Engineer: The target is a DUF503 domain-containing protein: MKGLALEVELIIQESFSLKDKRRVLKSILDKSRAKYNVAAAEVSEQEILNRAVLAFSSVSNQYGQCERVLRSVIHLIDDQYQVEIVRIVWTEF

The starting nanobody, numbered sequentially along its chain, is: QLQLVESGGGLVQAGGSMRLSCAASRNIIPYRMGWHRQAPGKQRELVAKIRKTNTLYADSVKGRFTISRDNTKNTVYLQMNSLKVEDTAVYYCAALNLDDFEYYWGQGTQVTVSS

Co-folded model of the target and the binder:
Amino acid sequence: MKGLALEVELIIQESFSLKDKRRVLKSILDKSRAKYNVAAAEVSEQEILNRAVLAFSSVSNQYGQCERVLRSVIHLIDDQYQVEIVRIVWTEF
Amino acid sequence: QLQLVESGGGLVQAGGSMRLSCAASRNIIPYRMGWHRQAPGKQRELVAKIRKTNTLYADSVKGRFTISRDNTKNTVYLQMNSLKVEDTAVYYCAALNLDDFEYYWGQGTQVTVSS
């Protein structure tokens, strides 16, 4: 069993309230789960209006497959949402 | 290695317009392209980004600046309208490879807006 985790730190453009932030983050998390079958959660910076850290994980028999899945999540976030990815961190497990 | 060359900067009066260009040494389709700027004494900040047709703008420039790309010329543009003195900065073209999170930067071009 091979596991790979990804943390992504975001700046959320045009976040005027914590409600706006939560709506954007919920959409990212729900769509990532639905499209790529990843585990997903907000893990840090919950109290900062325009920032968030999201975590995602994938398991497979190969790290290469986990990586391809998680890179698809990165592309989904950058392509479909008005957010700026400012840091990514990979962790093998 | 991707190389980026900015052009089009210079001196302009407040209320004026200017277009910046960024020529890339190879195909830009796989990259998120963007413009950043750094004013004296400030941190570099994102101005605009584009991937395919999805665009994002800093709040301070929204409605005044437009980013676009011409994939056949491997060129990204920043059309800047209704310029303000606060827009004075060195403007940098940037490309981000999302697969390795590697940034590529141009040399920068000075934009000076006079009152």
């Amino acid at each position: 069993m091979k596991g790979l985790a990804l943390e992504v730190e975001l700046i959320i453009q045009e976040s005027f309230s914590l409600k706006d932030k939560r709506r954007v983050l919920k959409s990212i998390l729900d769509k990532s789960r639905a499209k790529y079958n990843v585990a997903a959660a907000e893990v840090s910076e919950q109290e900062i209006l325009n920032r968030a850290v999201l975590a995602f994980s994938s398991v497979s028999n190969q790290y290469g497959q986990c990586e391809r899945v998680l890179r698809s999540v990165i592309h989904l976030i950058d392509d479909q949402y008005q957010v700026e990815i400012v840091r990514i961190v990979w962790t093998e497990f | 290695q991707l190389q980026l060359v900015e052009s089009g900067g210079g001196l302009v009066q407040a209320g004026g317009s200017m277009r910046l260009s960024c020529a890339a040494s190879r195909n830009i389709i796989p990259y998120r392209m963007g413009w950043h700027r750094q004013a004296p004494g400030k941190q570099r900040e994102l101005v605009a980004k584009i991937r395919k047709t999805n665009t994002l703008y800093a709040d301070s420039v929204k409605g005044r600046f437009t980013i676009s790309r011409d994939n056949t010329k491997n060129t990204v543009y920043l059309q800047m309208n209704s310029l303000k003195v606060e827009d004075t900065a060195v403007y940098y073209c940037a490309a981000l490879n999302l697969d390795d999170f590697e940034y590529y930067w141009g040399q920068g071009t000075q934009v000076t807006v006079s009152s």

All structures and binding effects here come from computation rather than measurement.

Should Lys49Val+Leu56Asp be avoided in the binder?

Analyst: Yes, predicted binding drops sharply. Lys49 forms salt bridges with the target's Asp78 and Glu84, and Leu56 rests against target Gln13, Gln82 and Val83. The variant has no reliable pose, but removing a positive charge and adding a negative one probably suits this acidic surface poorly.

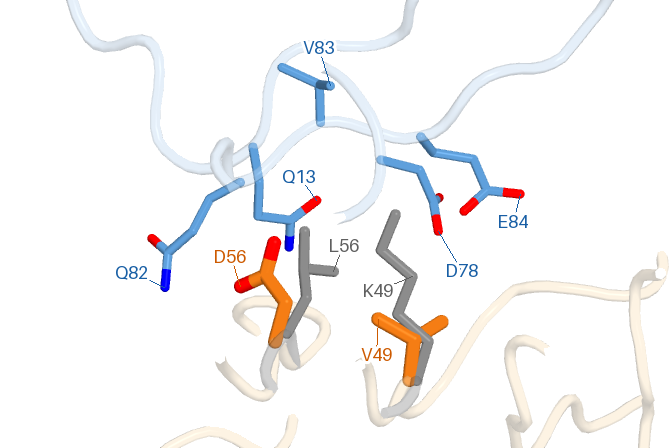
Lys49Val+Leu56Asp overlaid on the earlier pose, with old side chains gray, new ones orange, and target Gln13, Asp78, Gln82, Val83 and Glu84 blue. In every panel, a dashed line is a polar contact in that particular model; the text follows the consensus of the predictions, so the two can differ.

Engineer: Does Asn97Gly enhance binding?

Analyst: Yes, predicted binding improves, making this the running best. Neither residue at this CDR3 position keeps a steady contact with the target, but the pose shifts. Binder Arg44 gains a salt bridge to target Glu84, while binder Lys62 loses its bridge to target Glu14. Glycine's flexibility may let the loop settle differently.

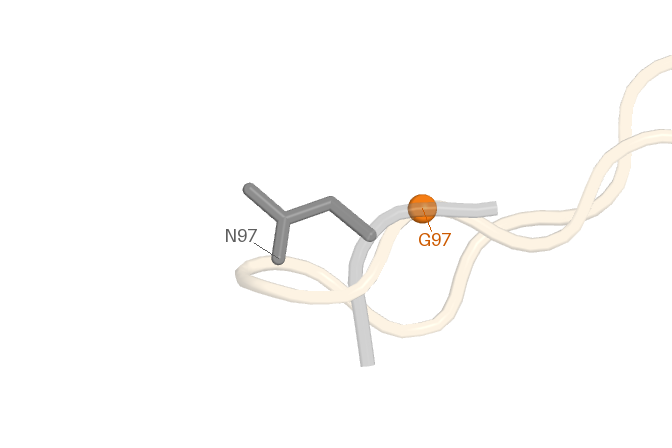
Asn97Gly, with no target residue close enough to draw.

Engineer: Would Lys49Leu bind better or worse than the running best?

Analyst: Far worse, by prediction. In CDR2, Lys49 pairs with target Asp78 and hydrogen-bonds to the target backbone at Asp78, Tyr81 and Val83. Leucine can do neither, which likely explains why no dependable pose emerges.

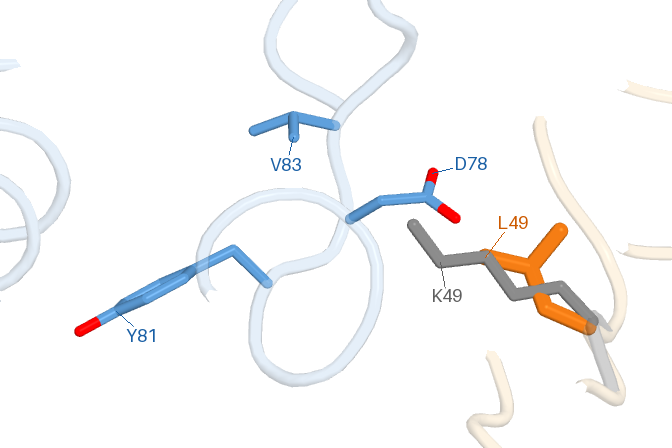
Lys49Leu overlaid on the earlier pose, beside target Asp78, Tyr81 and Val83.

Engineer: Is Leu56Asn predicted to strengthen or weaken binding?

Analyst: Neither; it stays about the same, and leucine is kept. Leu56 lies against target Gln80, Tyr81 and Gln82, whereas asparagine packs only against Gln82. A new hydrogen bond from the binder's Tyr57 backbone to that glutamine may help compensate.

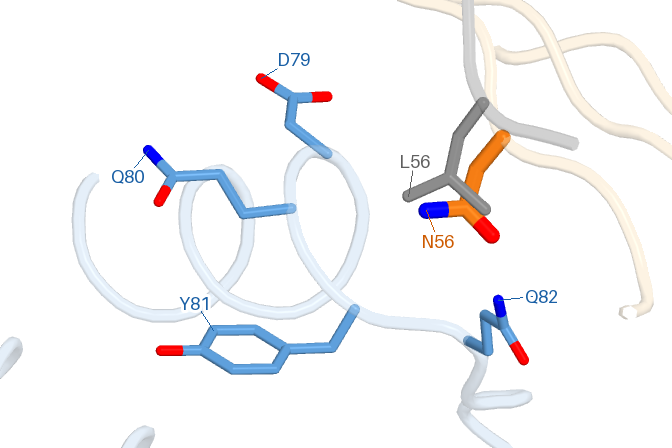
Leu56Asn beside target Asp79, Gln80, Tyr81 and Gln82.

Engineer: Should Arg51Tyr be avoided?

Analyst: Yes, computed binding falls steeply. Arg51 in CDR2 makes a salt bridge with Asp79 on the target's helix. Tyrosine leans on target His75 instead, and that packing apparently cannot replace the charge pair.

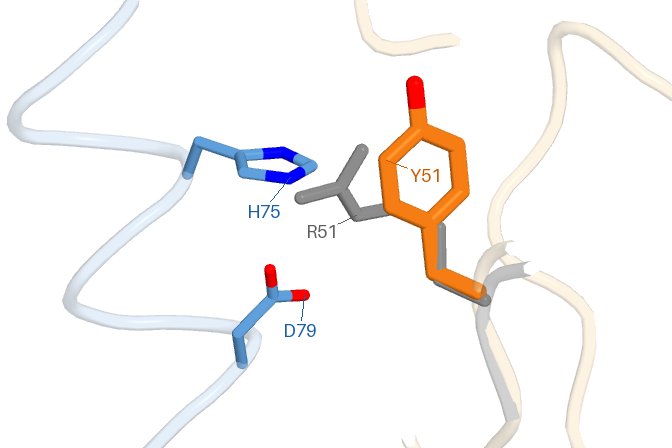
Arg51Tyr beside target His75 and Asp79.

Engineer: Does Phe101Gly+Tyr103Phe enhance binding?

Analyst: No, it greatly reduces predicted binding and leaves the pose uncertain. In CDR3, Phe101 sits against target Arg71, Ile74 and Ile88, while Tyr103 hydrogen-bonds to the backbone of target Ile85. Glycine removes the packing ring and phenylalanine removes the bonding hydroxyl, so either could be responsible.

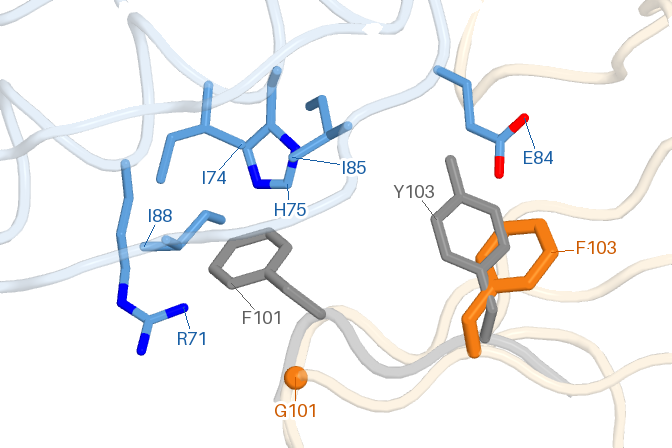
Phe101Gly+Tyr103Phe overlaid on the earlier pose, near target Arg71, Ile74, Glu84, Ile85 and Ile88.

Engineer: Would Lys49Gln+Asn54Ile bind better or worse than the running best?

Analyst: It is expected to bind much worse, and cannot be placed reliably. Glutamine lacks the charge that Lys49 offers target Asp78. Isoleucine's side chain cannot reproduce Asn54's hydrogen bond to the backbone of target Asp79. Both losses plausibly matter, though this design cannot separate them.

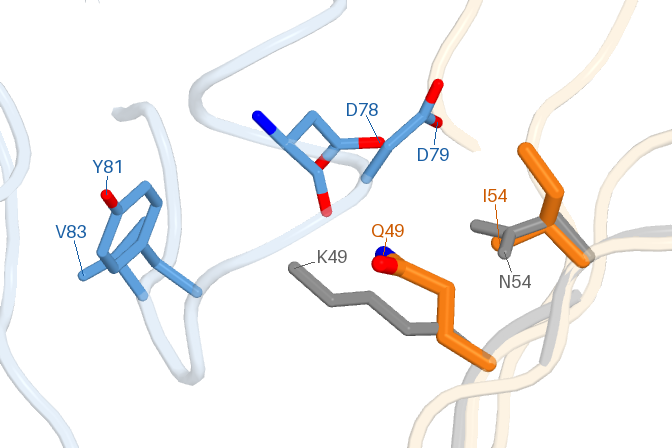
Lys49Gln+Asn54Ile overlaid on the earlier pose, near target Asp78, Asp79, Tyr81 and Val83.

Engineer: Is Arg32Ala+Leu56Val predicted to strengthen or weaken binding?

Analyst: To weaken it greatly, with no trustworthy pose. Arg32 in CDR1 packs against target Asp78 and pairs with its charge, which alanine cannot do. Valine shortens the side chain facing target Gln80 through Gln82. Since position 56 tolerates asparagine, I suspect the lost arginine, but that is an inference.

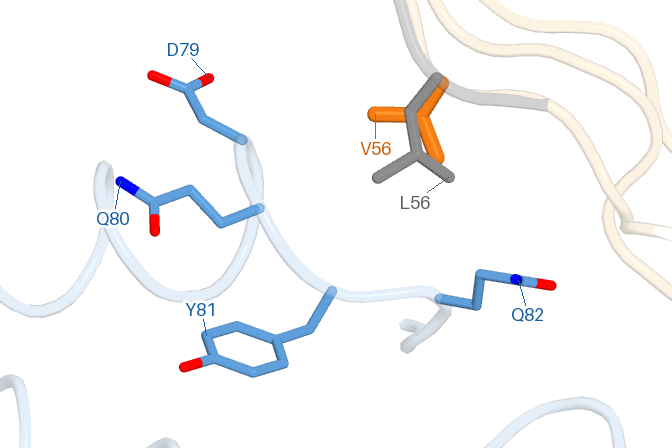
Leu56Val overlaid on the earlier pose, beside target Asp79 through Gln82.

Engineer: Should Leu56Ile+Phe101Tyr be avoided?

Analyst: Yes, predicted binding drops heavily, although both changes look conservative. Isoleucine branches closer to the backbone than leucine, and tyrosine adds a polar hydroxyl to the ring that meets target Ile74 and Ile88. Either might disturb packing, but without a reliable pose the cause stays open.

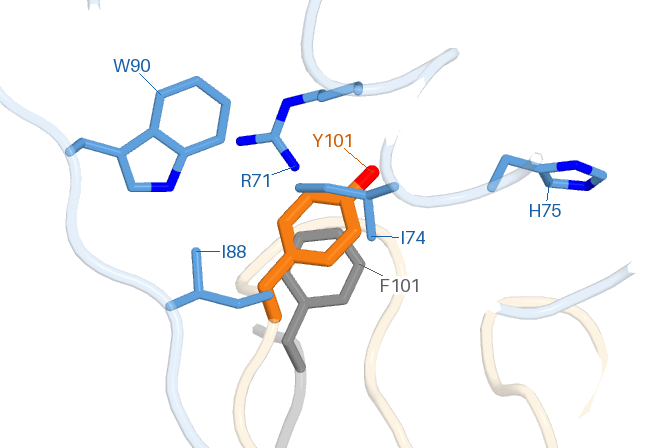
Phe101Tyr near target Arg71, Ile74, His75, Ile88 and Trp90.

Engineer: Does Ala58Tyr+Asp99Phe enhance binding?

Analyst: No, modelled binding is essentially unaltered, so neither change is kept. Ala58 only grazes the target, whereas tyrosine packs against its Gln13 and Glu14. Phe99 keeps the backbone hydrogen bond to target Arg71 and adds packing there. Binder Tyr103, however, stops packing against target Ile85, perhaps offsetting those gains.

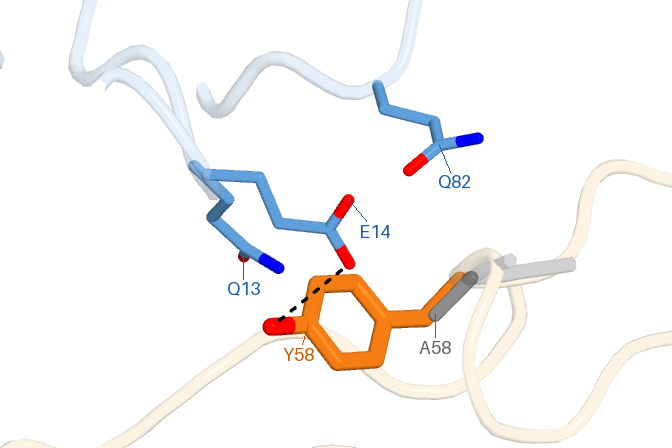
Ala58Tyr beside target Gln13, Glu14 and Gln82.

Engineer: Would Arg32Tyr+Ala58Tyr bind better or worse than the running best?

Analyst: Far worse in the prediction, with no convincing pose. Tyrosine at 32 gives up the salt bridge to target Asp78. Ala58Tyr also appears in the preceding, neutral design, so suspicion again falls on losing Arg32, though neither change is isolated.

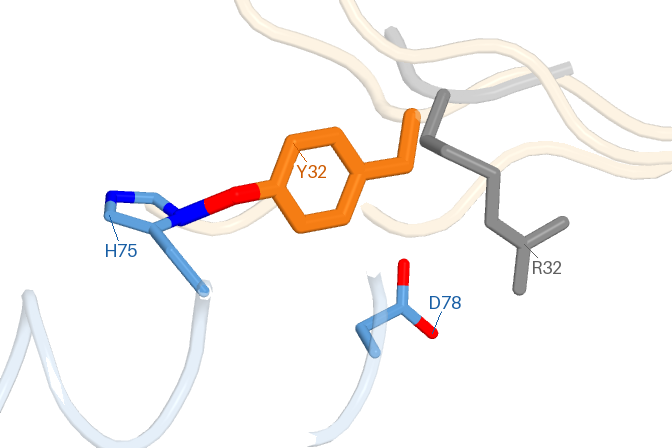
Arg32Tyr beside target His75 and Asp78.

Engineer: Is Tyr57Gln+Tyr103Lys predicted to strengthen or weaken binding?

Analyst: To strengthen it greatly, and both changes join Asn97Gly in the running best. Lys103 trades tyrosine's packing for a salt bridge with target Glu84 and keeps the hydrogen bond to target Ile85's backbone. Binder Arg44 loses its own bridge to that glutamate. Position 57 only brushes target Gln82 before and after, though binder Asp59 gains a backbone hydrogen bond there. Neither change can take sole credit.

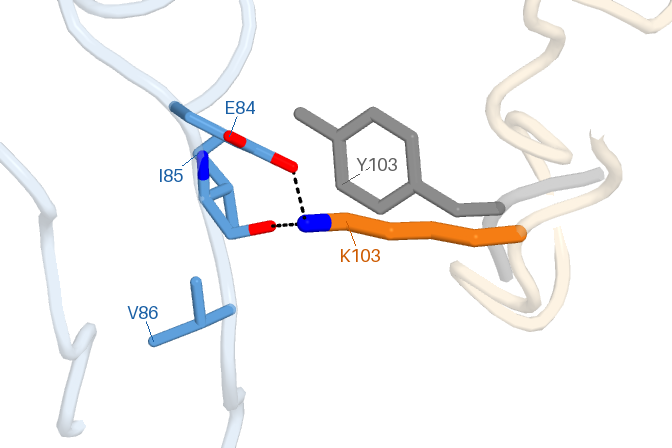
Tyr103Lys beside target Glu84, Ile85 and Val86.

Engineer: Should Gln57Tyr+Asp100Pro be avoided?

Analyst: Yes, expected binding falls sharply and the pose becomes uncertain. Gln57 hardly meets the target and Asp100 has no lasting contact, so contacts do not explain it. Proline might distort CDR3 next to Phe101, or restoring Tyr57 might carry a cost.

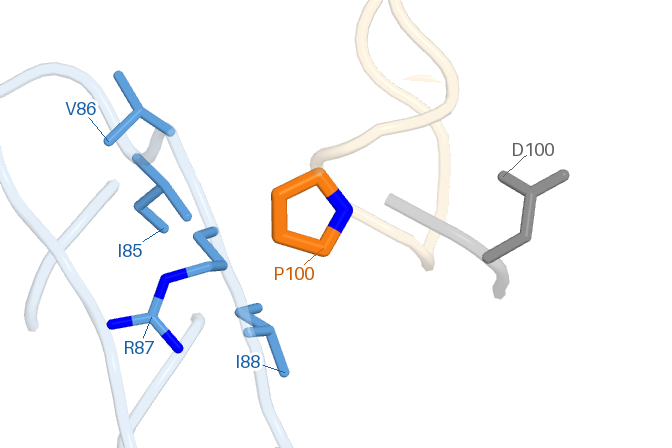
Asp100Pro overlaid on the earlier pose, near target Ile85 through Ile88.

Engineer: Does Arg51His+Leu56Ser enhance binding?

Analyst: No, predicted binding is much weaker, without a dependable pose. Arg51 lies against target His75 and pairs with target Asp79, and the shorter, mostly neutral histidine is probably a poor substitute. Serine also offers less surface than leucine to target Gln80 through Gln82.

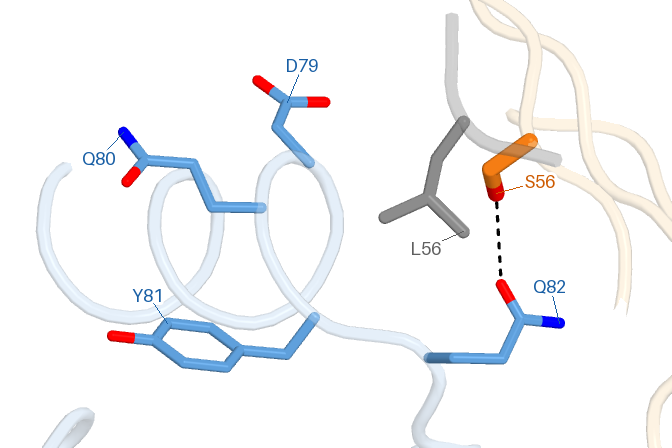
Leu56Ser beside target Asp79 through Gln82.

Engineer: Would Arg51Thr+Gln57Lys bind better or worse than the running best?

Analyst: Much worse, as modelled. Threonine touches and hydrogen-bonds to target Asp79, but the salt bridge is gone. Lys57 still only skims target Gln82, and binder Asp59 loses its hydrogen bonding there. New framework contacts do not make up the difference. Every replacement of Arg51 fits a need for its charge and reach, although only tyrosine is tested alone.

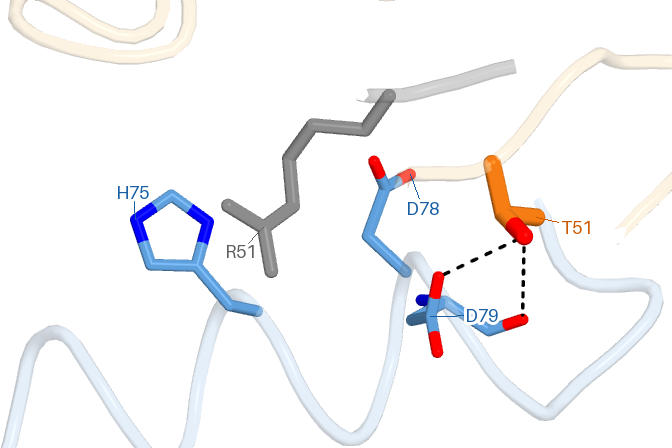
Arg51Thr beside target His75, Asp78 and Asp79.

Engineer: Is Lys52Glu+Lys103Trp predicted to strengthen or weaken binding?

Analyst: To strengthen it, so both changes are kept. Position 52 has no steady target contact either way. Trp103 gives up the salt bridge to target Glu84 but still hydrogen-bonds to target Ile85's backbone. The binder's Arg32 and Lys49 now pair with that glutamate and its Leu46 packs against it, which may more than cover the loss. The share of each change is unknown.

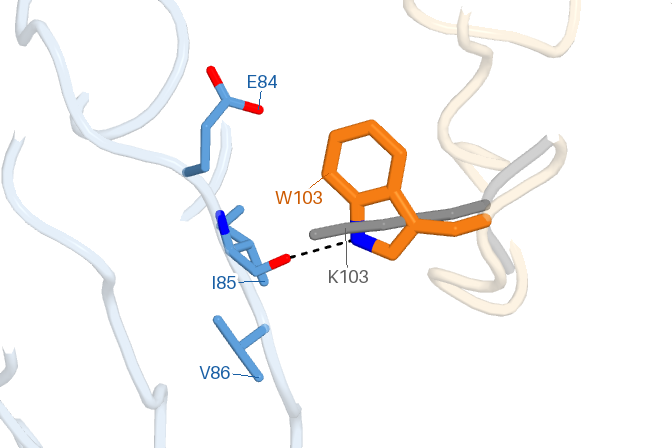
Lys103Trp beside target Glu84, Ile85 and Val86.

Engineer: Which design ranks best overall?

Analyst: The one carrying Lys52Glu+Tyr57Gln+Asn97Gly+Tyr103Trp, predicted to bind far better than the start: QLQLVESGGGLVQAGGSMRLSCAASRNIIPYRMGWHRQAPGKQRELVAKIRETNTLQADSVKGRFTISRDNTKNTVYLQMNSLKVEDTAVYYCAALGLDDFEWYWGQGTQVTVSS

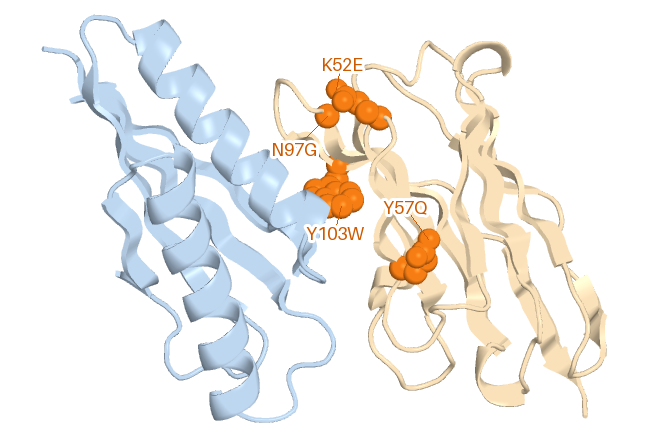
The final complex, with the target pale blue, the binder pale orange, and side chains that differ from the start as orange spheres.

Engineer: What does this target want from a binder?

Analyst: The predictions favor long, positively charged side chains facing its acidic patch: binder Arg32 and Lys49 at target Asp78 and Glu84, and binder Arg51 at target Asp79. Around them, they favor packing, with binder Phe101 against target Arg71, Ile74 and Ile88, and binder Leu56 against target Gln80 through Gln82, where asparagine is also tolerated.

In CDR3 they favor glycine at 97 and a side chain at 103 that can donate a hydrogen bond to the target's strand at Ile85, as tyrosine, lysine and tryptophan all do. They disfavor designs that remove the charge at 32, 49 or 51. Replacing Phe101 or putting proline before it also looks risky, though that evidence, like the evidence for Arg32, comes only from paired changes.